User: How can a nanobody grip a surface where exposed hydrophobic side chains lie beside acidic ones, which are costly to bury without a partner? The target is a polymerase nucleotidyl transferase domain-containing protein from Candidatus Doudnabacteria.

Target sequence: MLTLEEIKKRAIPILKKNDVEFAGIFGSYARGEAGPDSDVDLIVRFGKSANEKSLLDIIHLENELTDAFGTKTDLATEDELHPMIKPQVEKDLVPIYGKR

Starting nanobody: QVQLVESGGGLVQPGGSLRLSCAASGSIFADYPKGWYRQAPGKQRELVAHIGSLGFRLYADSVKGRFTISRDNAKNTVYLQMNSLKPEDTAVYYCNEPAGYTFRPIRNADENPGSWGQGTQVTVSS

This is the structural model for those sequences.
Amino acid sequence: MLTLEEIKKRAIPILKKNDVEFAGIFGSYARGEAGPDSDVDLIVRFGKSANEKSLLDIIHLENELTDAFGTKTDLATEDELHPMIKPQVEKDLVPIYGKR
Amino acid sequence: QVQLVESGGGLVQPGGSLRLSCAASGSIFADYPKGWYRQAPGKQRELVAHIGSLGFRLYADSVKGRFTISRDNAKNTVYLQMNSLKPEDTAVYYCNEPAGYTFRPIRNADENPGSWGQGTQVTVSS
């Protein structure tokens, strides 16, 4: 099971080449509750010139991160957060890349 | 509690255009994410386009550059502008308000338990 520092180290080069301006970990890894089978939950914000993506762009990014971490990675943007869970996600969020 | 009603489907020649509308009612979150999916006979329902609450847009690769998702929050309506239509675009098109929080349920209709409309038929044929 990876540490948050190792996740950050492995993620940064992938995030840079995929037009990500900000990324943070949320969920079980951010709360220190991850087990061996836990997914890595990642919020990303793309650059404004890249605020439109194809499905393959997202799949490729998820696959690259999954390969780098050795465990499944679930991506989101802030756009998808339900208002009822958004405050808790923002409270738990561990920034790993870019400016918030 | 959200009700979604699609309209604007029809028969069109290859190369033609259509604009689909999805009217939402029963929700005070007019800017909540919406998506368009389609299902051709004998195939799984697949993502066509998705628009997030802050304007992020996601397209199936087969439609990117030809289709545009947009919305008018004052009318609680989401649109799909479909240009350069091809016979392979023939399907029932569904509007969806997702319940998931990551891209995984959005890209996989079987894992997307949110609200669904009744669908509107689009047929692209000479």

Expert: It has to cover the greasy patches while offering the carboxylates hydrogen bonds or opposite charges. In the starting design, CDR2 meets the target's D79, E80 and L55, while CDR3 lies along target residues 72 to 77 and reaches I59, E62 and I85. All structures and binding outcomes here are computed predictions, with no assay behind them. Numbering is sequential along each chain, not by an antibody scheme.

User: Start with A to K at position 30 in CDR1, where the alanine has no lasting contact with the target.

Expert: Predicted binding is about the same. The lysine finds no partner either, which probably explains the indifference. The starting design remains the parent sequence, the best so far, on which each round builds.

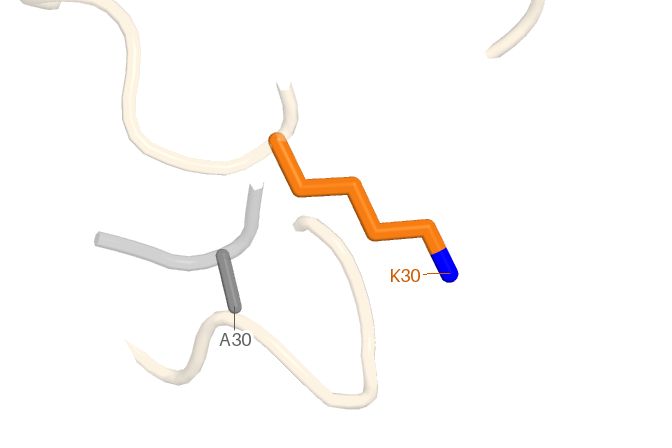
A to K at position 30, with no target residue near enough to draw; close-ups show old side chains in gray, new ones in orange and target residues in blue. These views use one predicted model apiece and draw its polar contacts as dashes; the text goes by what most predictions agree on, which may be fewer bonds.

User: What about Y to F at position 101 in CDR3? The tyrosine rests on the target's I85.

Expert: Again, no real change is predicted. Phenylalanine touches the target's F26 and L81 as well as I85, but the wider hydrophobic contact brings no clear benefit here, and the mutation is set aside.

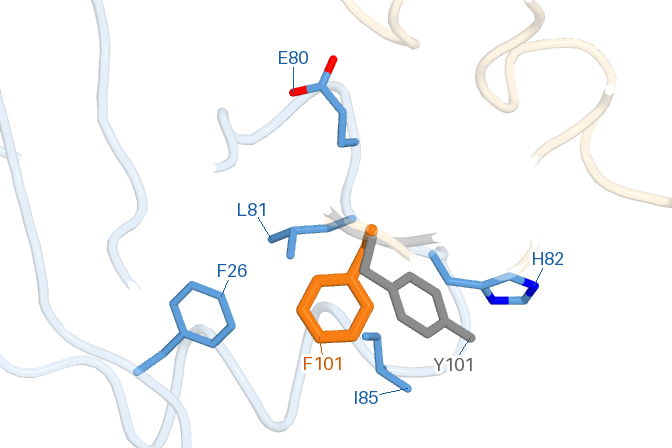
Y to F at position 101, with target F26, L81 and I85.

User: The binder's R107 lies against the target's L55 and I59 and forms a salt bridge with E62. What does R to Y at position 107 do?

Expert: This design is predicted to bind more weakly and is dropped. Tyrosine touches the same residues, but the binder shifts and its T102 loses contact with target D74 and L75. A likely cost is that E62 gets no polar bond in place of the salt bridge.

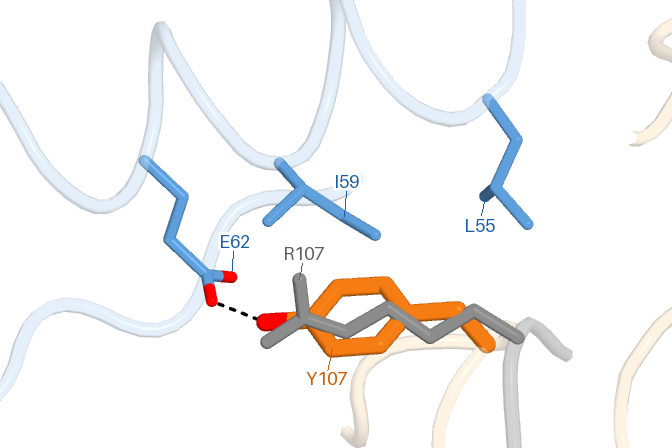
R to Y at position 107, with target L55, I59 and E62.

User: And R to K at position 104? This CDR3 arginine pairs with target D74, hydrogen-bonds to the T73 backbone and lies against K72, despite their like charges.

Expert: Weaker binding is predicted, so arginine stays. Lysine keeps the salt bridge and the unfavorable neighbor but loses the backbone bond and the packing. Arginine's broad, flat guanidinium group probably serves several partners better than a small amine can.

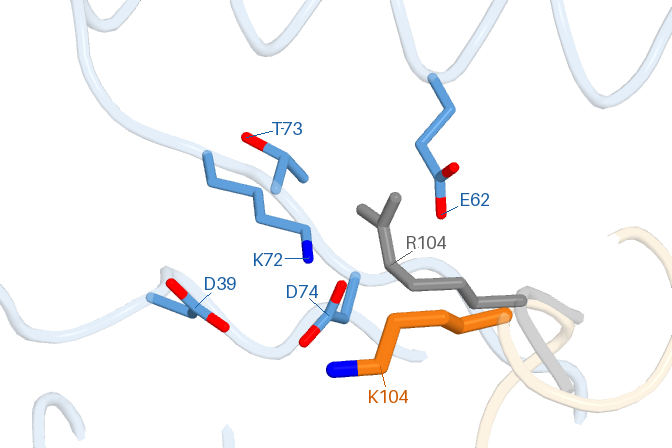
R to K at position 104, with target K72, T73 and D74.

User: Suppose Y to F at position 101 and R to Y at position 107 come together, replacing the residues that meet target I85 and target L55, I59 and E62, respectively.

Expert: The pair is predicted to bind more tightly and becomes the parent sequence. The binder's F101 stays on target I85, while its Y107 covers L55 and I59 and now hydrogen-bonds to E62. Neither mutation helps alone, so the gain belongs to the combination, perhaps because the loop settles where the tyrosine can satisfy the carboxylate.

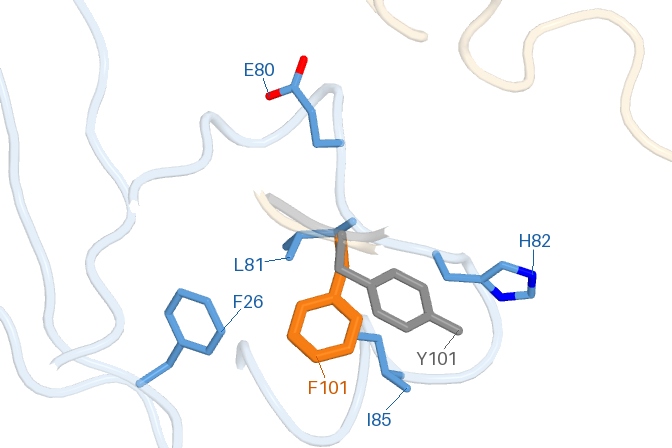
Y to F at position 101, one of the paired mutations, with target F26, L81 and I85.

User: The binder's P105, in that same loop, makes no steady target contact. How does P to A at position 105 fare?

Expert: It is predicted to bind more tightly, and it is carried forward. Alanine makes no steady contact either, but the binder's F101 gains target A76, E80 and L81, while a few contacts elsewhere fade. Removing proline's backbone constraint may let CDR3 seat better.

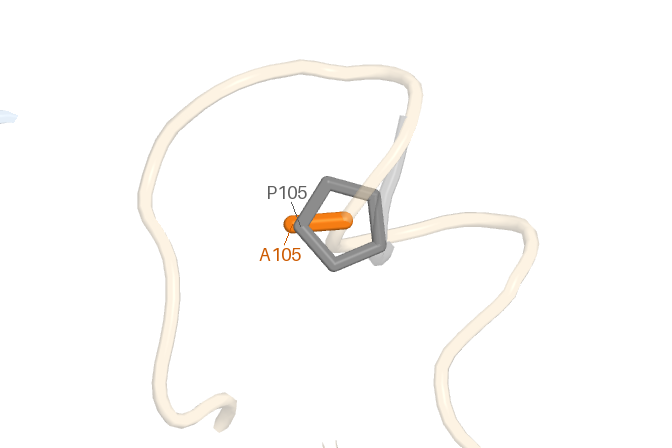
P to A at position 105, with no target residue in drawing range.

User: In CDR2, G52 only grazes the target's D79 and E80. What happens with G to L at position 52?

Expert: The prediction is weaker binding, so glycine is kept. Leucine presses against both acids, and the binder loses hydrogen bonds from H50 to target E80 and from S53 to the D79 backbone. A side chain here seems to crowd the polar network.

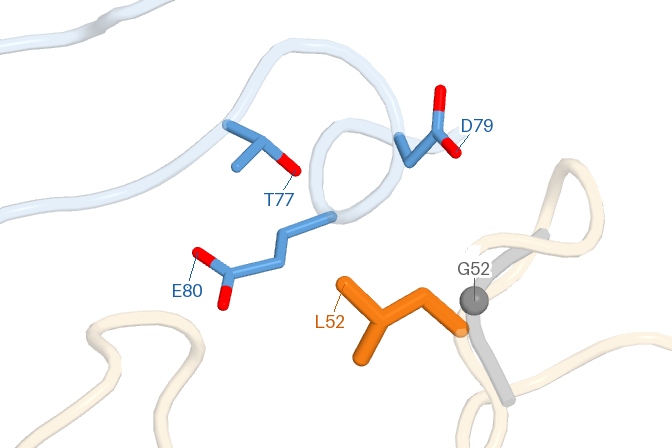
G to L at position 52, with target T77, D79 and E80.

User: The binder's F101 now touches target F26, A76, E80, L81 and I85. What about F to I at position 101?

Expert: Predicted binding holds level, and the parent sequence stands. Isoleucine reaches all of those except A76, suggesting that this patch accepts hydrophobic bulk without needing a ring.

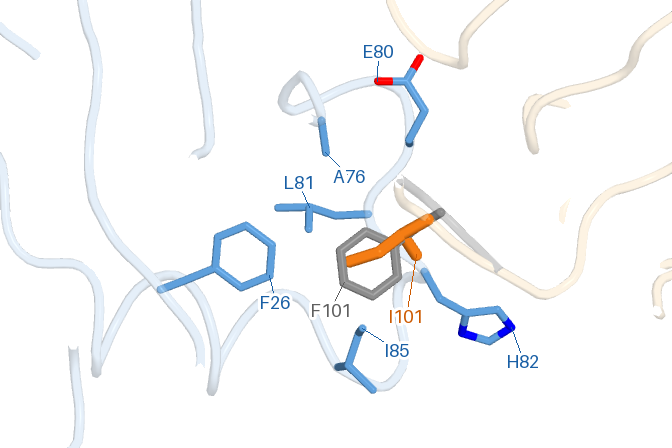
F to I at position 101, with target F26, A76, L81 and I85.

User: Take Y to K at position 59 with Y to V at position 107. The first tyrosine bonds backbone to backbone with target L55; the second covers L55 and I59 and bonds to E62.

Expert: Together they are predicted to bind more weakly, and both are discarded. Lysine preserves the backbone bond, though the binder's K64 leaves target E52 and S54. Valine reaches only L55. Losing I59 and E62 is a plausible cause, but this round cannot separate the mutations.

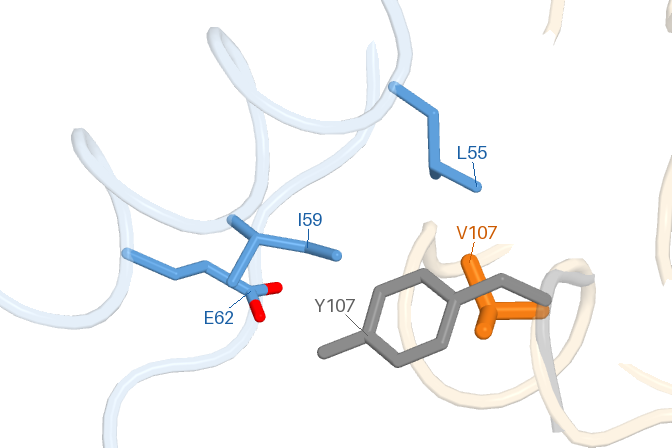
Y to V at position 107, with target L55, I59 and E62.

User: How about L to E at position 58 with F to A at position 103? The leucine touches target S54, L55 and I58. The phenylalanine lies on target I58, L75, A76, T77 and E80, with a backbone bond to L75.

Expert: This design is predicted to bind far more weakly and is not kept. The binder shifts: glutamate bonds to the target's L55 backbone but leaves I58, and alanine touches only L55 and I58. The binder's Y59 and D61 also lose hydrogen bonds. Adding charge and removing a ring probably disrupt a shared hydrophobic core, though each mutation's share is unknown.

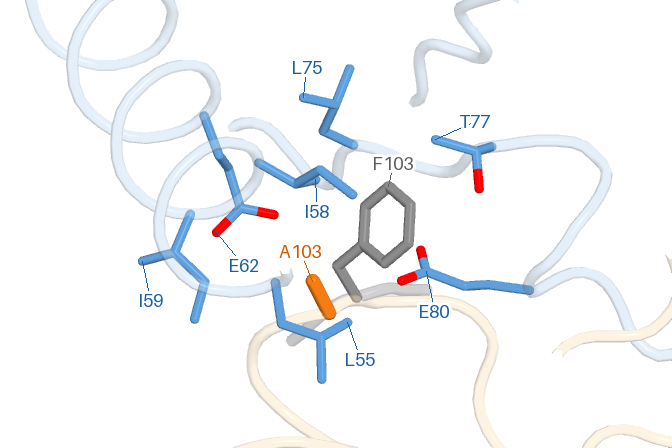
F to A at position 103, with target L55, I58, L75, T77 and E80.

User: The binder's L54 touches target D79 and bonds to it through its backbone. Does L to I at position 54 matter?

Expert: It makes little predicted difference, so leucine remains. Isoleucine keeps both interactions, as one might expect when the hydrogen bond comes from the main chain.

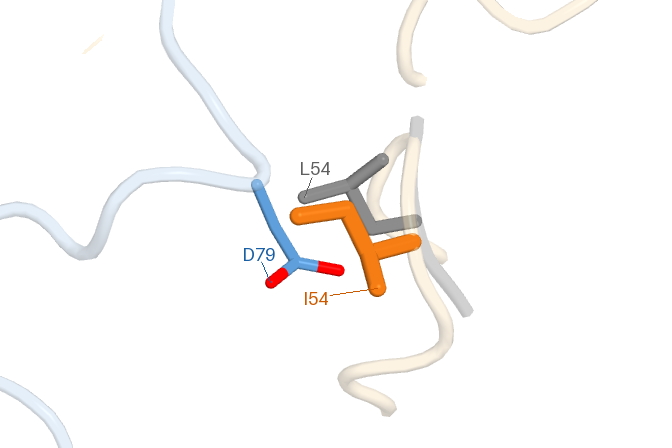
L to I at position 54, with target D79.

User: What of G to D at position 52, the glycine that skims target D79 and E80?

Expert: The aspartate version is predicted to bind more weakly and is left behind. It puts negative charge beside both acids, and the binder's S53, L54 and G55 lose backbone bonds to D79. Repulsion probably adds to the crowding suggested by leucine.

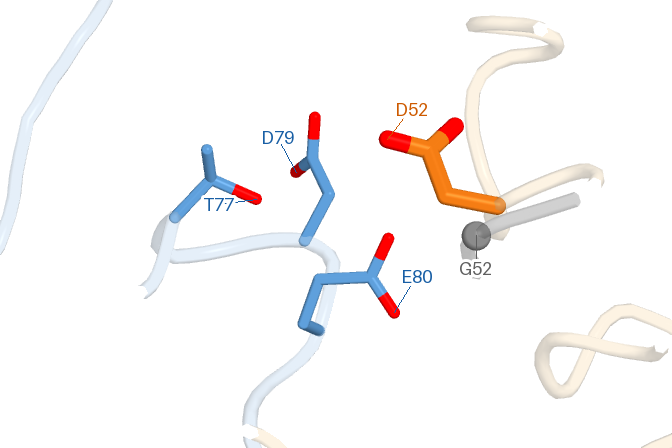
G to D at position 52, with target T77, D79 and E80.

User: In CDR1, Y32 leans on the target's H82. What does Y to F at position 32 bring?

Expert: Binding is predicted to be much the same, and tyrosine stays. Phenylalanine touches target H82 and P83, so the ring appears sufficient without its hydroxyl.

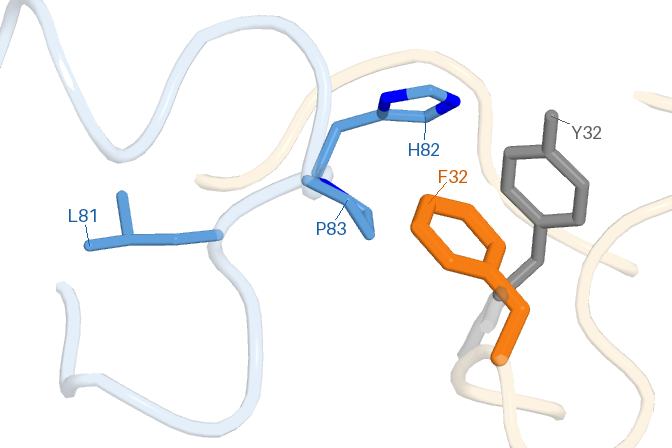
Y to F at position 32, with target H82 and P83.

User: And I to N at position 28, a CDR1 residue with no stable target contact?

Expert: Tighter binding is predicted, making this the new parent sequence. Asparagine has no stable contact either. Elsewhere, the binder's R57 backbone bonds to target N51, its L58 meets K53, and its F101 trades A76 for V89. The effect seems indirect, and the contacts do not reveal its cause.

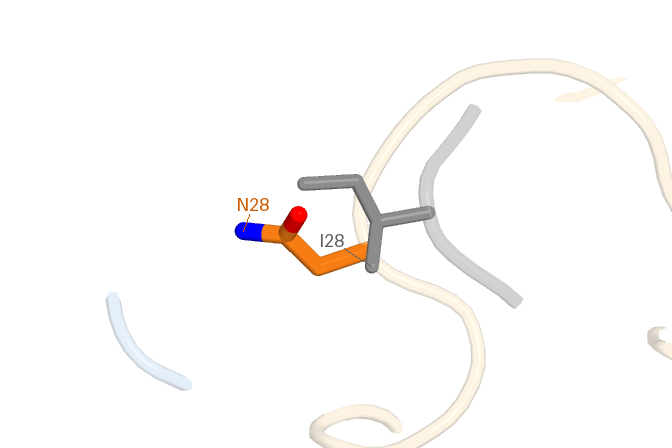
I to N at position 28, with no target residue close enough to show.

User: With the binder's F101 against target F26, E80, L81, I85 and V89, what follows from F to Y at position 101?

Expert: It is predicted to bind more weakly, so phenylalanine is retained. Tyrosine keeps those contacts except V89. Its hydroxyl may suit this greasy patch poorly in the present loop arrangement, although the two rings perform alike in the starting design.

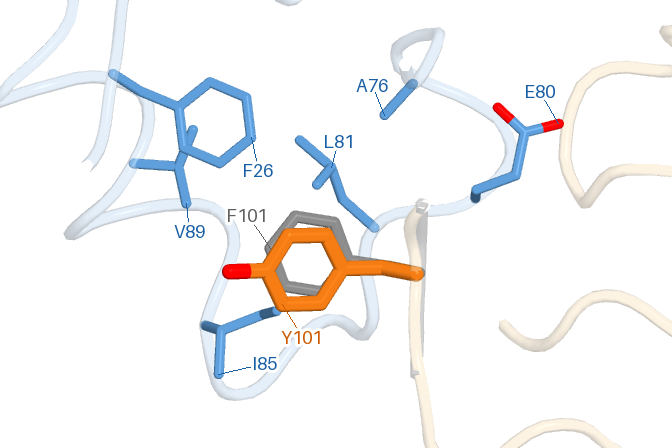
F to Y at position 101, with target F26, L81, I85 and V89.

User: Consider R to H at position 104, where arginine still engages target K72, the T73 backbone and D74.

Expert: Predicted binding weakens, and the parent sequence is unchanged. Histidine touches only K72. Shorter and mostly neutral, it loses both the salt bridge and the backbone bond, which again suggests that arginine's shape and charge matter together.

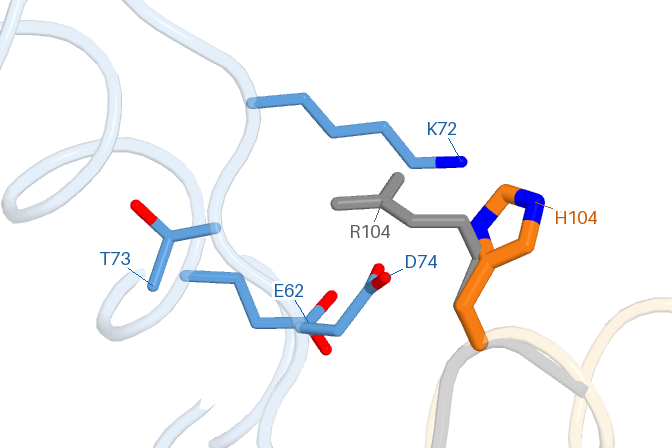
R to H at position 104, with target K72, T73 and D74.

User: The binder's F56 lies on target F46 and D79, with a backbone bond to the latter. How does F to H at position 56 compare?

Expert: It is predicted to bind more weakly and is passed over. Histidine keeps D79 and bonds to the target's A50 backbone, but leaves F46. The new polar bond apparently cannot repay the lost aromatic contact.

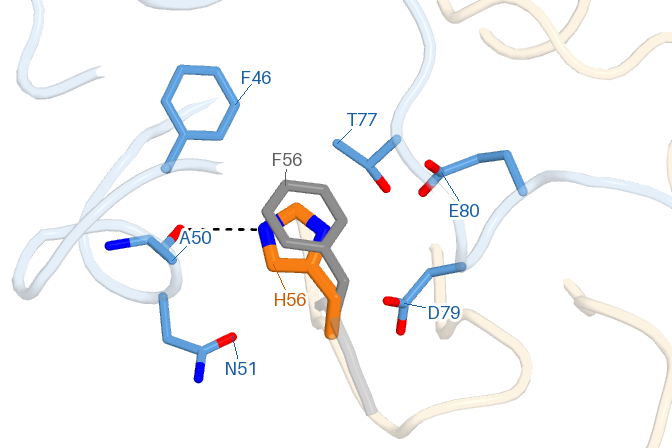
F to H at position 56, with target F46, A50 and D79.

User: What about Y to H at position 59, whose backbone pairs with that of target L55?

Expert: No appreciable change is predicted, so tyrosine stays. Histidine maintains the pairing, which probably depends little on the side chain.

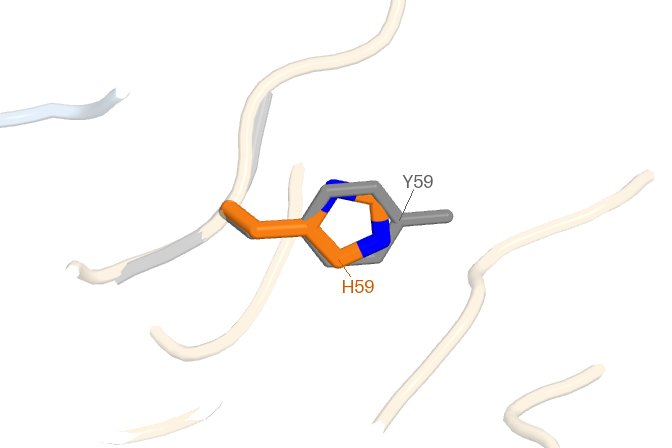
Y to H at position 59, with no target residue near enough to draw.

User: Which design is best overall, and what does this target want?

Expert: The best carries I to N at position 28, Y to F at position 101, P to A at position 105 and R to Y at position 107. It is predicted to bind far more tightly than the start, with a confidently modelled interface.

Final nanobody: QVQLVESGGGLVQPGGSLRLSCAASGSNFADYPKGWYRQAPGKQRELVAHIGSLGFRLYADSVKGRFTISRDNAKNTVYLQMNSLKPEDTAVYYCNEPAGFTFRAIYNADENPGSWGQGTQVTVSS

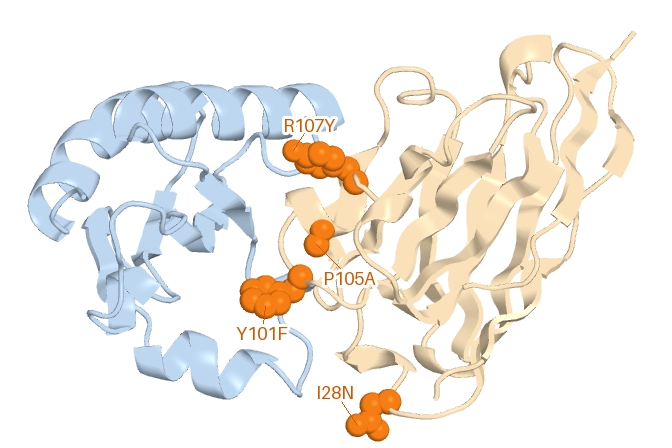
The final complex, with the target in pale blue, the binder in pale orange and the changed side chains as orange spheres.

The predictions favor hydrophobic side chains on the target's greasy patches: binder F101, or the comparable isoleucine, against F26, L81 and I85; binder F56 against F46; and, judged only as a pair, binder L58 and F103 around target L55 and I58.

The target's acids are best met with polar partners. Binder G52 leaves room for the CDR2 backbone to hold D79 and for H50 to bond to E80. Binder R104 spans D74 and the T73 backbone. Binder Y107 covers L55 and I59 while bonding to E62, but is favored only alongside F101. Away from direct contact, the predictions prefer binder A105 and N28, while positions 30, 32, 54 and 59 tolerate the single mutations tried.

They disfavor bulk or negative charge at binder position 52, lysine or histidine at 104, histidine at 56, a hydroxyl at 101 in the final loop, and stripping the hydrophobic side chains from 58 and 103 together.